Mutating a minibinder against small ribosomal subunit protein bS6

The target is small ribosomal subunit protein bS6 from Candidatus Niyogibacteria.

Target sequence: MEKESDPRLYEISYLVKADDDQSAAVEAASVSGAIEKEHGIVTSQNSPVRKTLSYPVDGAKDGWWGWIKFMAKPEVLAAIEGELKEIKQIFRFSIFKINKADMAERPARKRRVVPVPPAEKTDIAEIDKKLEEMLGN

Starting minibinder: SERERIERLFRELMELLYILAYRAEIEEEIYEGFVRFSYRKMREARSLSEFKETMRFVFEFAMALYREELAARQQ

All structures and binding effects described here come from computation, and none has been measured.

Mutant 1. I19L, in helix 1 of the binder, is predicted to boost binding. The isoleucine packs against target P118, T122 and I127, whereas leucine keeps only P118. Leucine generally suits a helix better than a β-branched residue does, which may help, but the contacts themselves do not explain the gain. This mutant becomes the current lead.

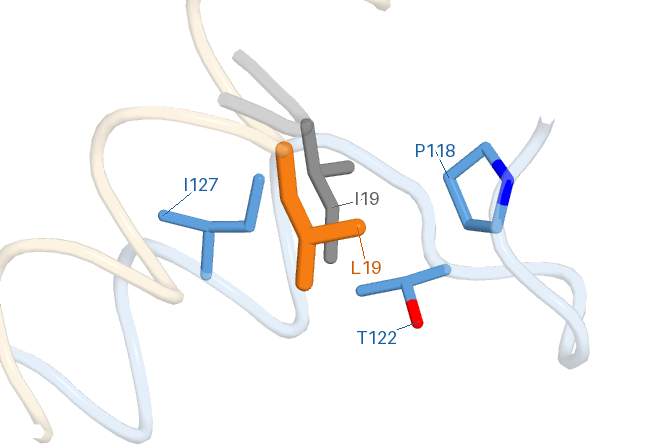
I19L with target P118, T122 and I127; in the close-ups the old side chain is gray, the new one orange and target residues blue. These views use one predicted model apiece and draw its polar contacts as dashes; the discussion ignores those that don't recur across predictions.

Mutant 2. With A64M in helix 3, predicted affinity is much lower. In the current lead, the alanine methyl rests against D6 and P7 in a loop near the target's N-terminus. The methionine mutant cannot be placed reliably on the target, which suggests too little room here for a long side chain.

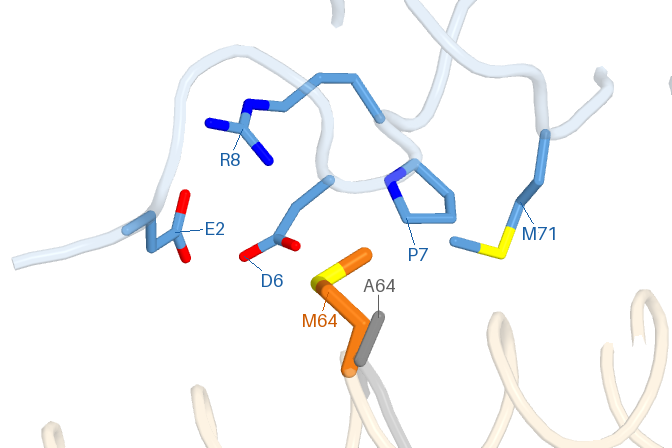
A64M beside target E2, D6, P7, R8 and M71.

Mutant 3. A64G is expected to be a weaker binder. Glycine gives up alanine's packing on target D6 and only grazes P7. Binder F61 and M63 pick up target G40 and D128, but binder Y18 loses its hydrogen bond to the target V116 backbone, and binder Y22 leaves target P117 and P118. The methyl probably both fills a small space and steadies the helix.

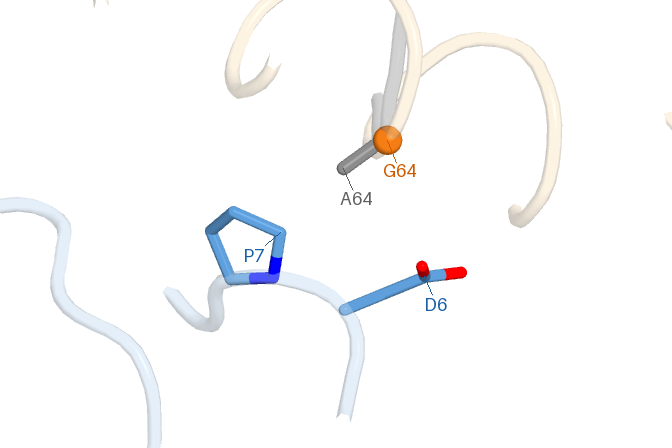
A64G with target D6 and P7.

Mutant 4. F37R in helix 2 and R56L in helix 3 together have a strongly negative predicted effect. In the current lead, binder F37 packs on target I41, while binder R56 lies against target L135 and hydrogen-bonds to its backbone. No dependable binding mode emerges for the mutant. Arginine puts charge by a nonpolar patch and leucine has no side-chain donor, so either could be responsible.

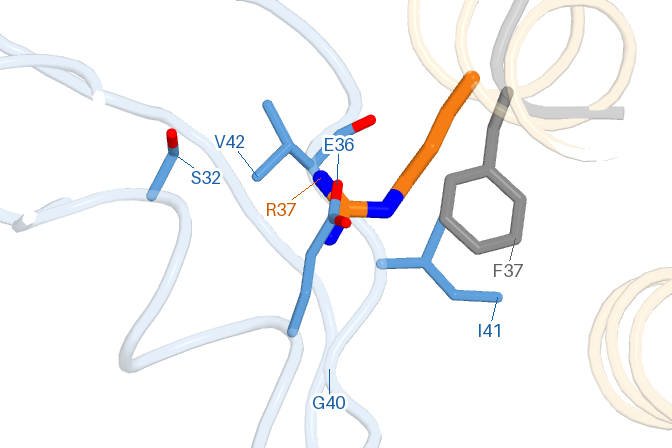
F37R, with the mutant overlaid on the earlier design's pose, near target S32, E36, G40, I41 and V42.

Mutant 5. F34M in helix 2 is paired with A71E in helix 3, and the modelled interface deteriorates sharply. Binder F34 normally covers target I41 and M71, whereas binder A71 has no lasting contact with the target. The mutant's position on the target is uncertain. Trading a rigid ring for a flexible chain is a plausible cause, but the added glutamate cannot be ruled out.

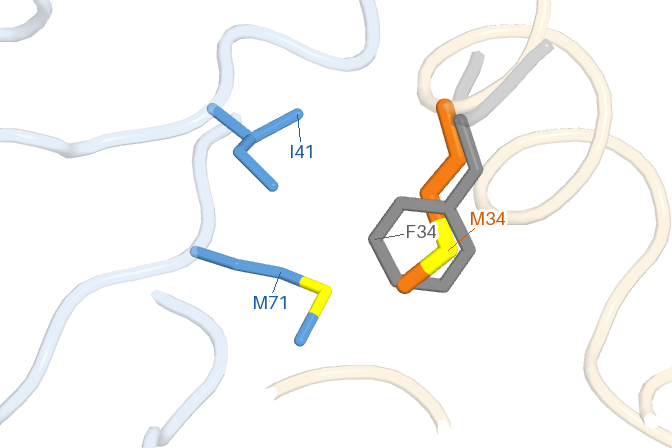
F34M with target I41 and M71.

Mutant 6. Predicted affinity is far lower with F61V in helix 3. The phenylalanine spans target P7, I41, M71 and A72, linking the N-terminal loop to the strand surface. With valine, the complex has no well-defined arrangement. The short side chain presumably cannot cover this hydrophobic patch, even though it is nonpolar.

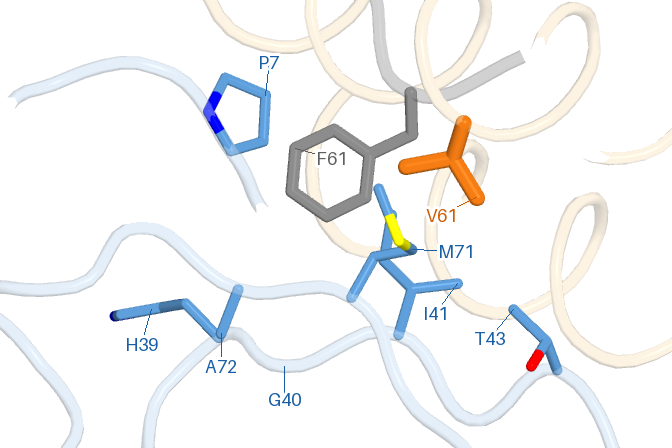
F61V among target P7, H39, G40, I41, T43, M71 and A72.

Mutant 7. L65H, in helix 3, is predicted to diminish binding. Histidine packs on target M71 just as leucine does. Elsewhere, binder L16 gains target I127, and binder Y18 gains packing on target V113 and a hydrogen bond to the V114 backbone. These contacts do not account for the decline, though the ring may fit against the methionine less well than an aliphatic chain.

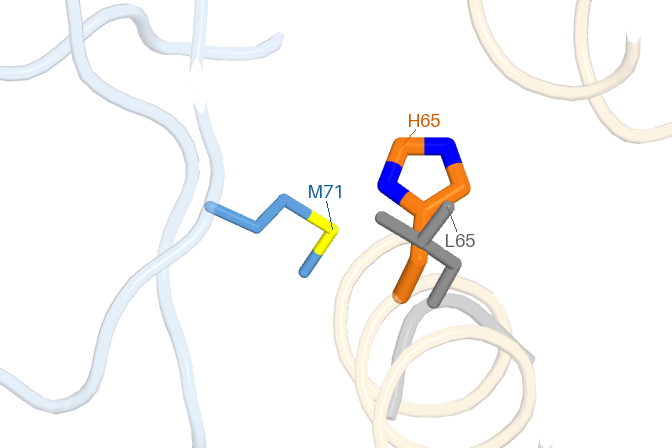
L65H next to target M71.

Mutant 8. A64K is expected to be a much weaker binder. Alanine's close fit with target D6 and P7 gives way to a complex with no trustworthy pose. Lysine might in principle pair with the aspartate, but its length probably matters more than its charge. Taken with methionine and glycine, this points to a site sized for a methyl group.

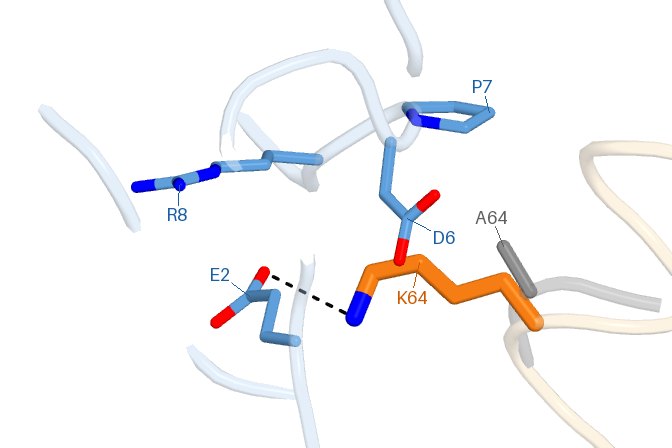
A64K beside target E2, D6, P7 and R8.

Mutant 9. The predicted effect of L20Y in helix 1 with M63I in helix 3 is negative. Binder L20 only brushes target I124 and I127, and tyrosine packs on both as well as D128. Meanwhile, binder position 63 loses methionine's packing on target I124, with isoleucine just reaching D128. The tyrosine may crowd this target helix or the isoleucine may be too short; the pair does not separate these possibilities.

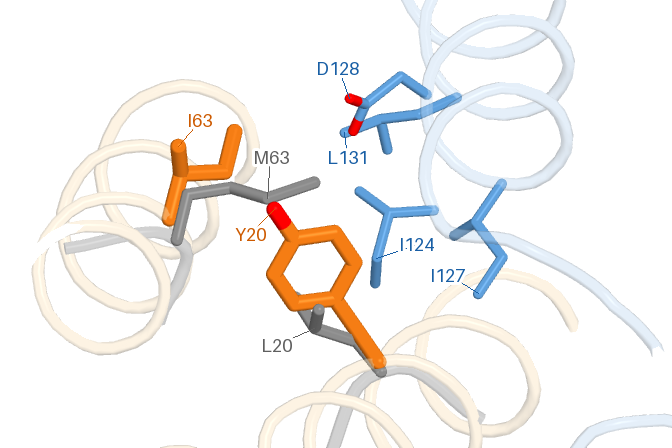
L20Y and M63I with target I124, I127, D128 and L131.

Mutant 10. With F34V alone, the modelled interface deteriorates severely. Phenylalanine's packing on target I41 and M71 is replaced by no reliable docking arrangement. This isolates binder position 34 and suggests that it needs a broad nonpolar side chain, consistent with the methionine-containing mutant 5.

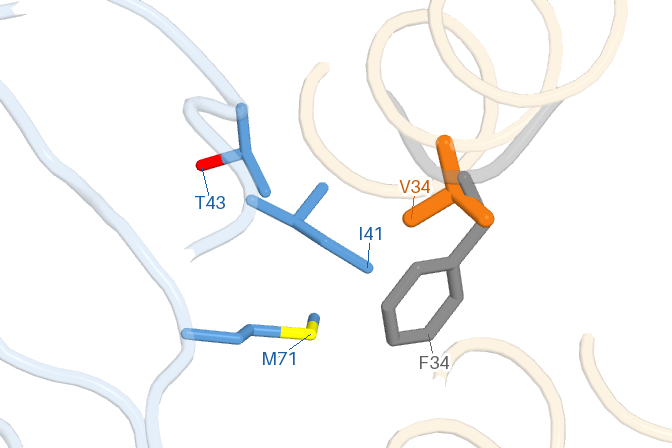
F34V with target I41, T43 and M71.

Mutant 11. L20I leaves predicted affinity essentially unchanged. Isoleucine turns leucine's glancing contacts into packing on target I127. Binder F37 gains target E36, and binder M63 gains target I127 and L131. However, binder E12, Y18 and L19 lose their respective contacts with target M134, the V116 backbone and P118. The gains and losses appear to cancel, and the current lead keeps L20.

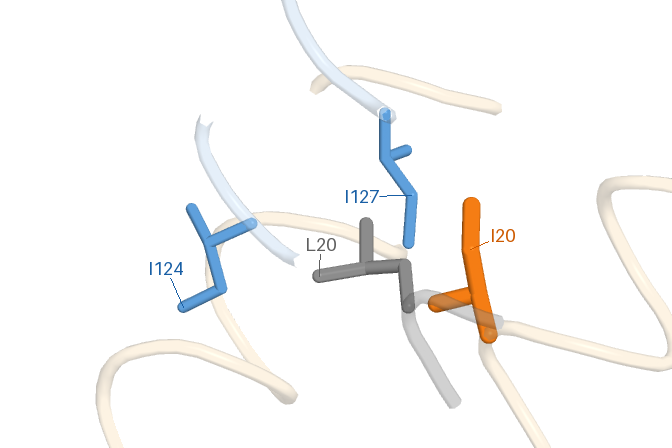
L20I with target I124 and I127.

Mutant 12. A24H, in helix 1, is predicted to diminish binding greatly. The alanine makes no consistent contact with the target, yet the histidine mutant has no settled placement. Lost contacts therefore cannot explain the result. A bulky ring might disturb the packing of the binder's own helices.

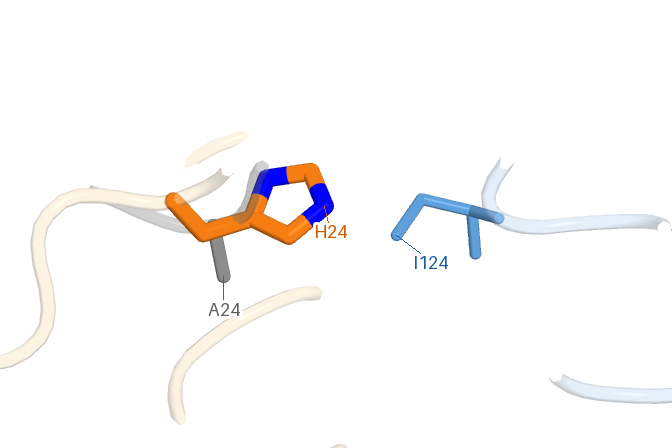
A24H with target I124.

Mutant 13. V58F in helix 3 has a large negative predicted effect. The valine lightly touches target I41, which binder F34, F37 and F61 already surround. With phenylalanine at 58 as well, the binding mode is unresolved, plausibly because the extra ring overfills this cluster.

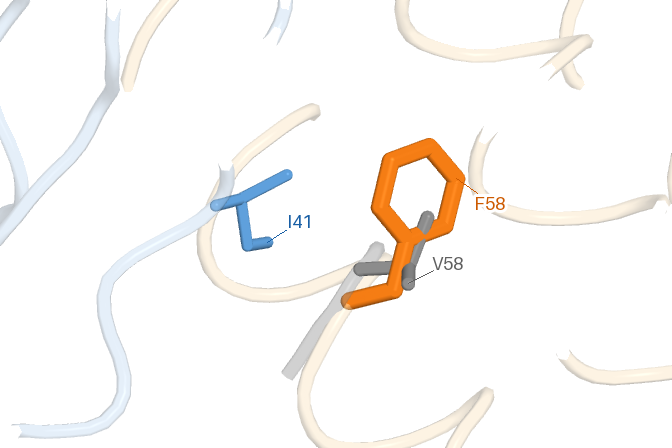
V58F next to target I41.

Mutant 14. For V58E, predicted affinity is far lower. Valine's light contact with target I41 again gives way to an uncertain complex. A carboxylate would be costly to bury among these nonpolar groups. Both substitutions suggest that binder position 58 needs to be compact and hydrophobic.

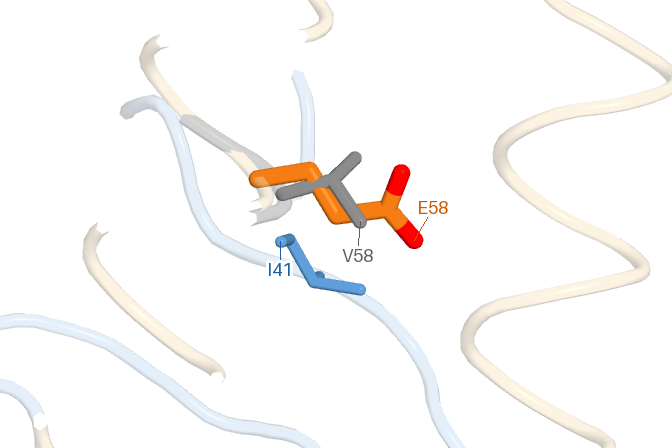
V58E next to target I41.

Mutant 15. Combining K52R and Y66K, both in helix 3, gives what is expected to be a weaker binder. Arginine exchanges lysine's packing on target L135 for a hydrogen bond to the target M134 backbone. Binder K66 retains tyrosine's contact with target I124 and adds a salt bridge to target D128, but binder M63 loses I124. The new polar links may not repay the lost packing, although neither mutation can be singled out.

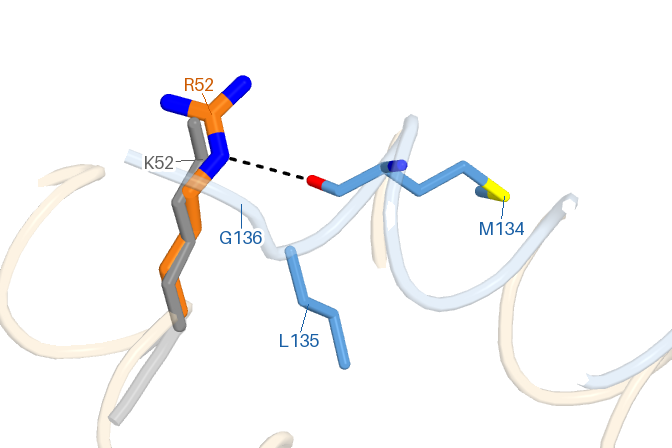
K52R with target M134, L135 and G136.

Mutant 16. With F57I and L65E in helix 3, the modelled interface improves. Isoleucine packs on target H39 and I41, which phenylalanine only skims. Glutamate keeps leucine's contact with target M71 and forms a salt bridge with target K100, as binder E68 now does too. Binder F37 gains target E36. Lost are the hydrogen bonds from binder Y18 and E29 to target V116 and S44, and binder Y22's packing on target P118. A closer fit at 57 and charge pairing at 65, which histidine does not provide, may each contribute. Both mutations enter the current lead.

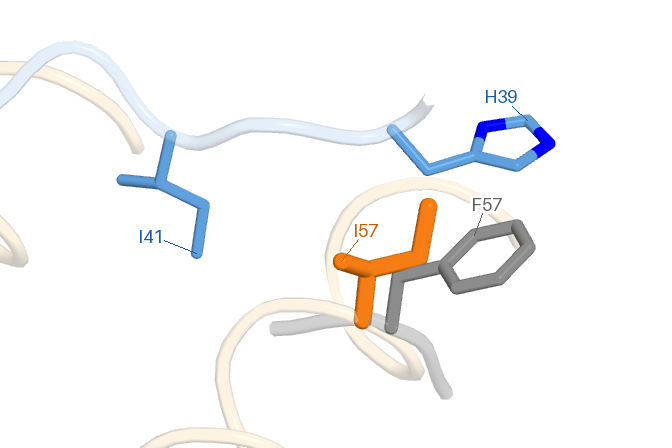
F57I with target H39 and I41.

Mutant 17. The predicted effect of E15K, in helix 1, is positive. Glutamate makes only marginal contact with target V114, and lysine has no persistent target partner. Nearby, binder Y18 packs on target V114 and recovers its hydrogen bond to the V116 backbone, while binder L20 packs on target I127. The benefit thus seems indirect, perhaps through the way helix 1 sits. K15 is carried forward in the current lead.

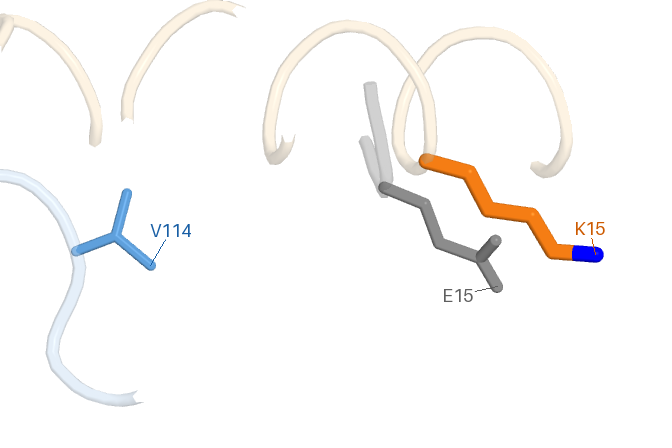
E15K near target V114.

Mutant 18. E27L, in the loop between helices 1 and 2, is expected to be a stronger binder. Glutamate sits at the fringe of target K100, M103 and V113, whereas leucine packs on K100, M103 and A104. The methionine, the alanine and the aliphatic stem of the lysine offer a nonpolar surface that probably suits leucine better than a carboxylate. The current lead takes on L27.

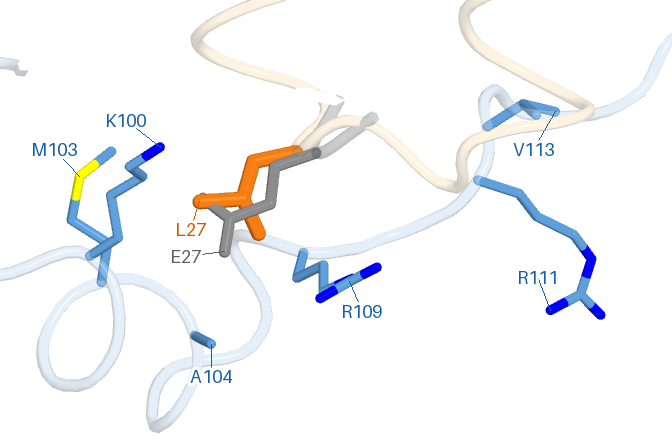
E27L among target K100, M103, A104, R109, R111 and V113.

Mutant 19. Predicted affinity is much lower with I30D in helix 2. Isoleucine packs on target K100, but aspartate forms no salt bridge with it and only brushes target L9 and T43. Binder L16 gains target I127, binder Y18 shifts from target P118 to P115, and binder E29 trades packing on target M103 for a hydrogen bond to S44. Binder I57 also loses target I41. A short, charged side chain probably leaves a gap and unsettles its neighbours, so I30 stays.

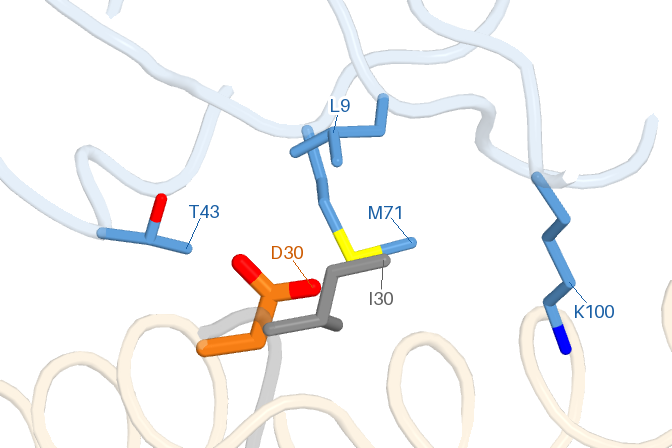
I30D with target L9, T43, M71 and K100.

The best design overall is mutant 18, which carries E15K, I19L, E27L, F57I and L65E. Its complex is modelled with confidence, and its predicted affinity is far higher than that of the starting minibinder.

Final sequence: SERERIERLFRELMKLLYLLAYRAEILEEIYEGFVRFSYRKMREARSLSEFKETMRIVFEFAMAEYREELAARQQ

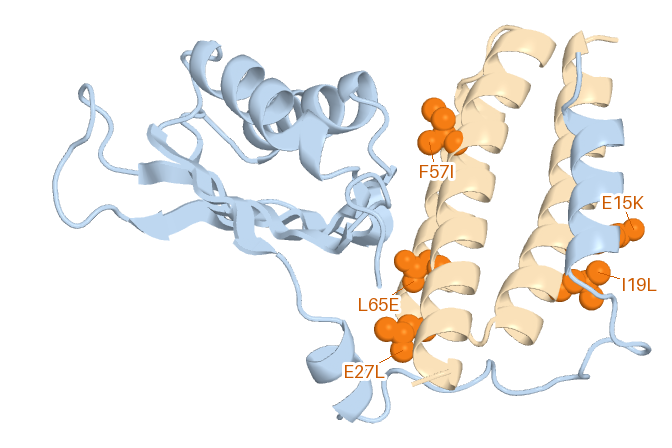
The whole final complex, with the target pale blue, the binder pale orange and side chains that differ from the start as orange spheres.

For this target, the predictions favor a hydrophobic centre over I41 and M71. Binder F34 and F61 supply broad aromatic surfaces there, supported by F37 and I57, while V58 is best kept compact and nonpolar. Binder position 64 favors alanine against target P7, and position 30 favors isoleucine over aspartate. Binder L27 extends the packing onto target K100, M103 and A104.

The target's helix from I124 to L135 is covered by binder L9, L13, L16, M55, F59, M63 and Y66, with binder R56 bonding to the L135 backbone. Binder Y18, L19 and Y22 lie against the target's proline-rich loop. Around the edges, binder E65 and E68 pair with target K100, binder R40 and K41 with target E36, and binder E60 with target K73. Most of these contacts are seen in the model without being tested individually.

The predictions argue against valine at binder positions 34 and 61, added bulk at 24, 58 and 64, glycine at 64, histidine at 65, and acids at 30 and 58. They favor charge pairs that come with the nonpolar packing intact.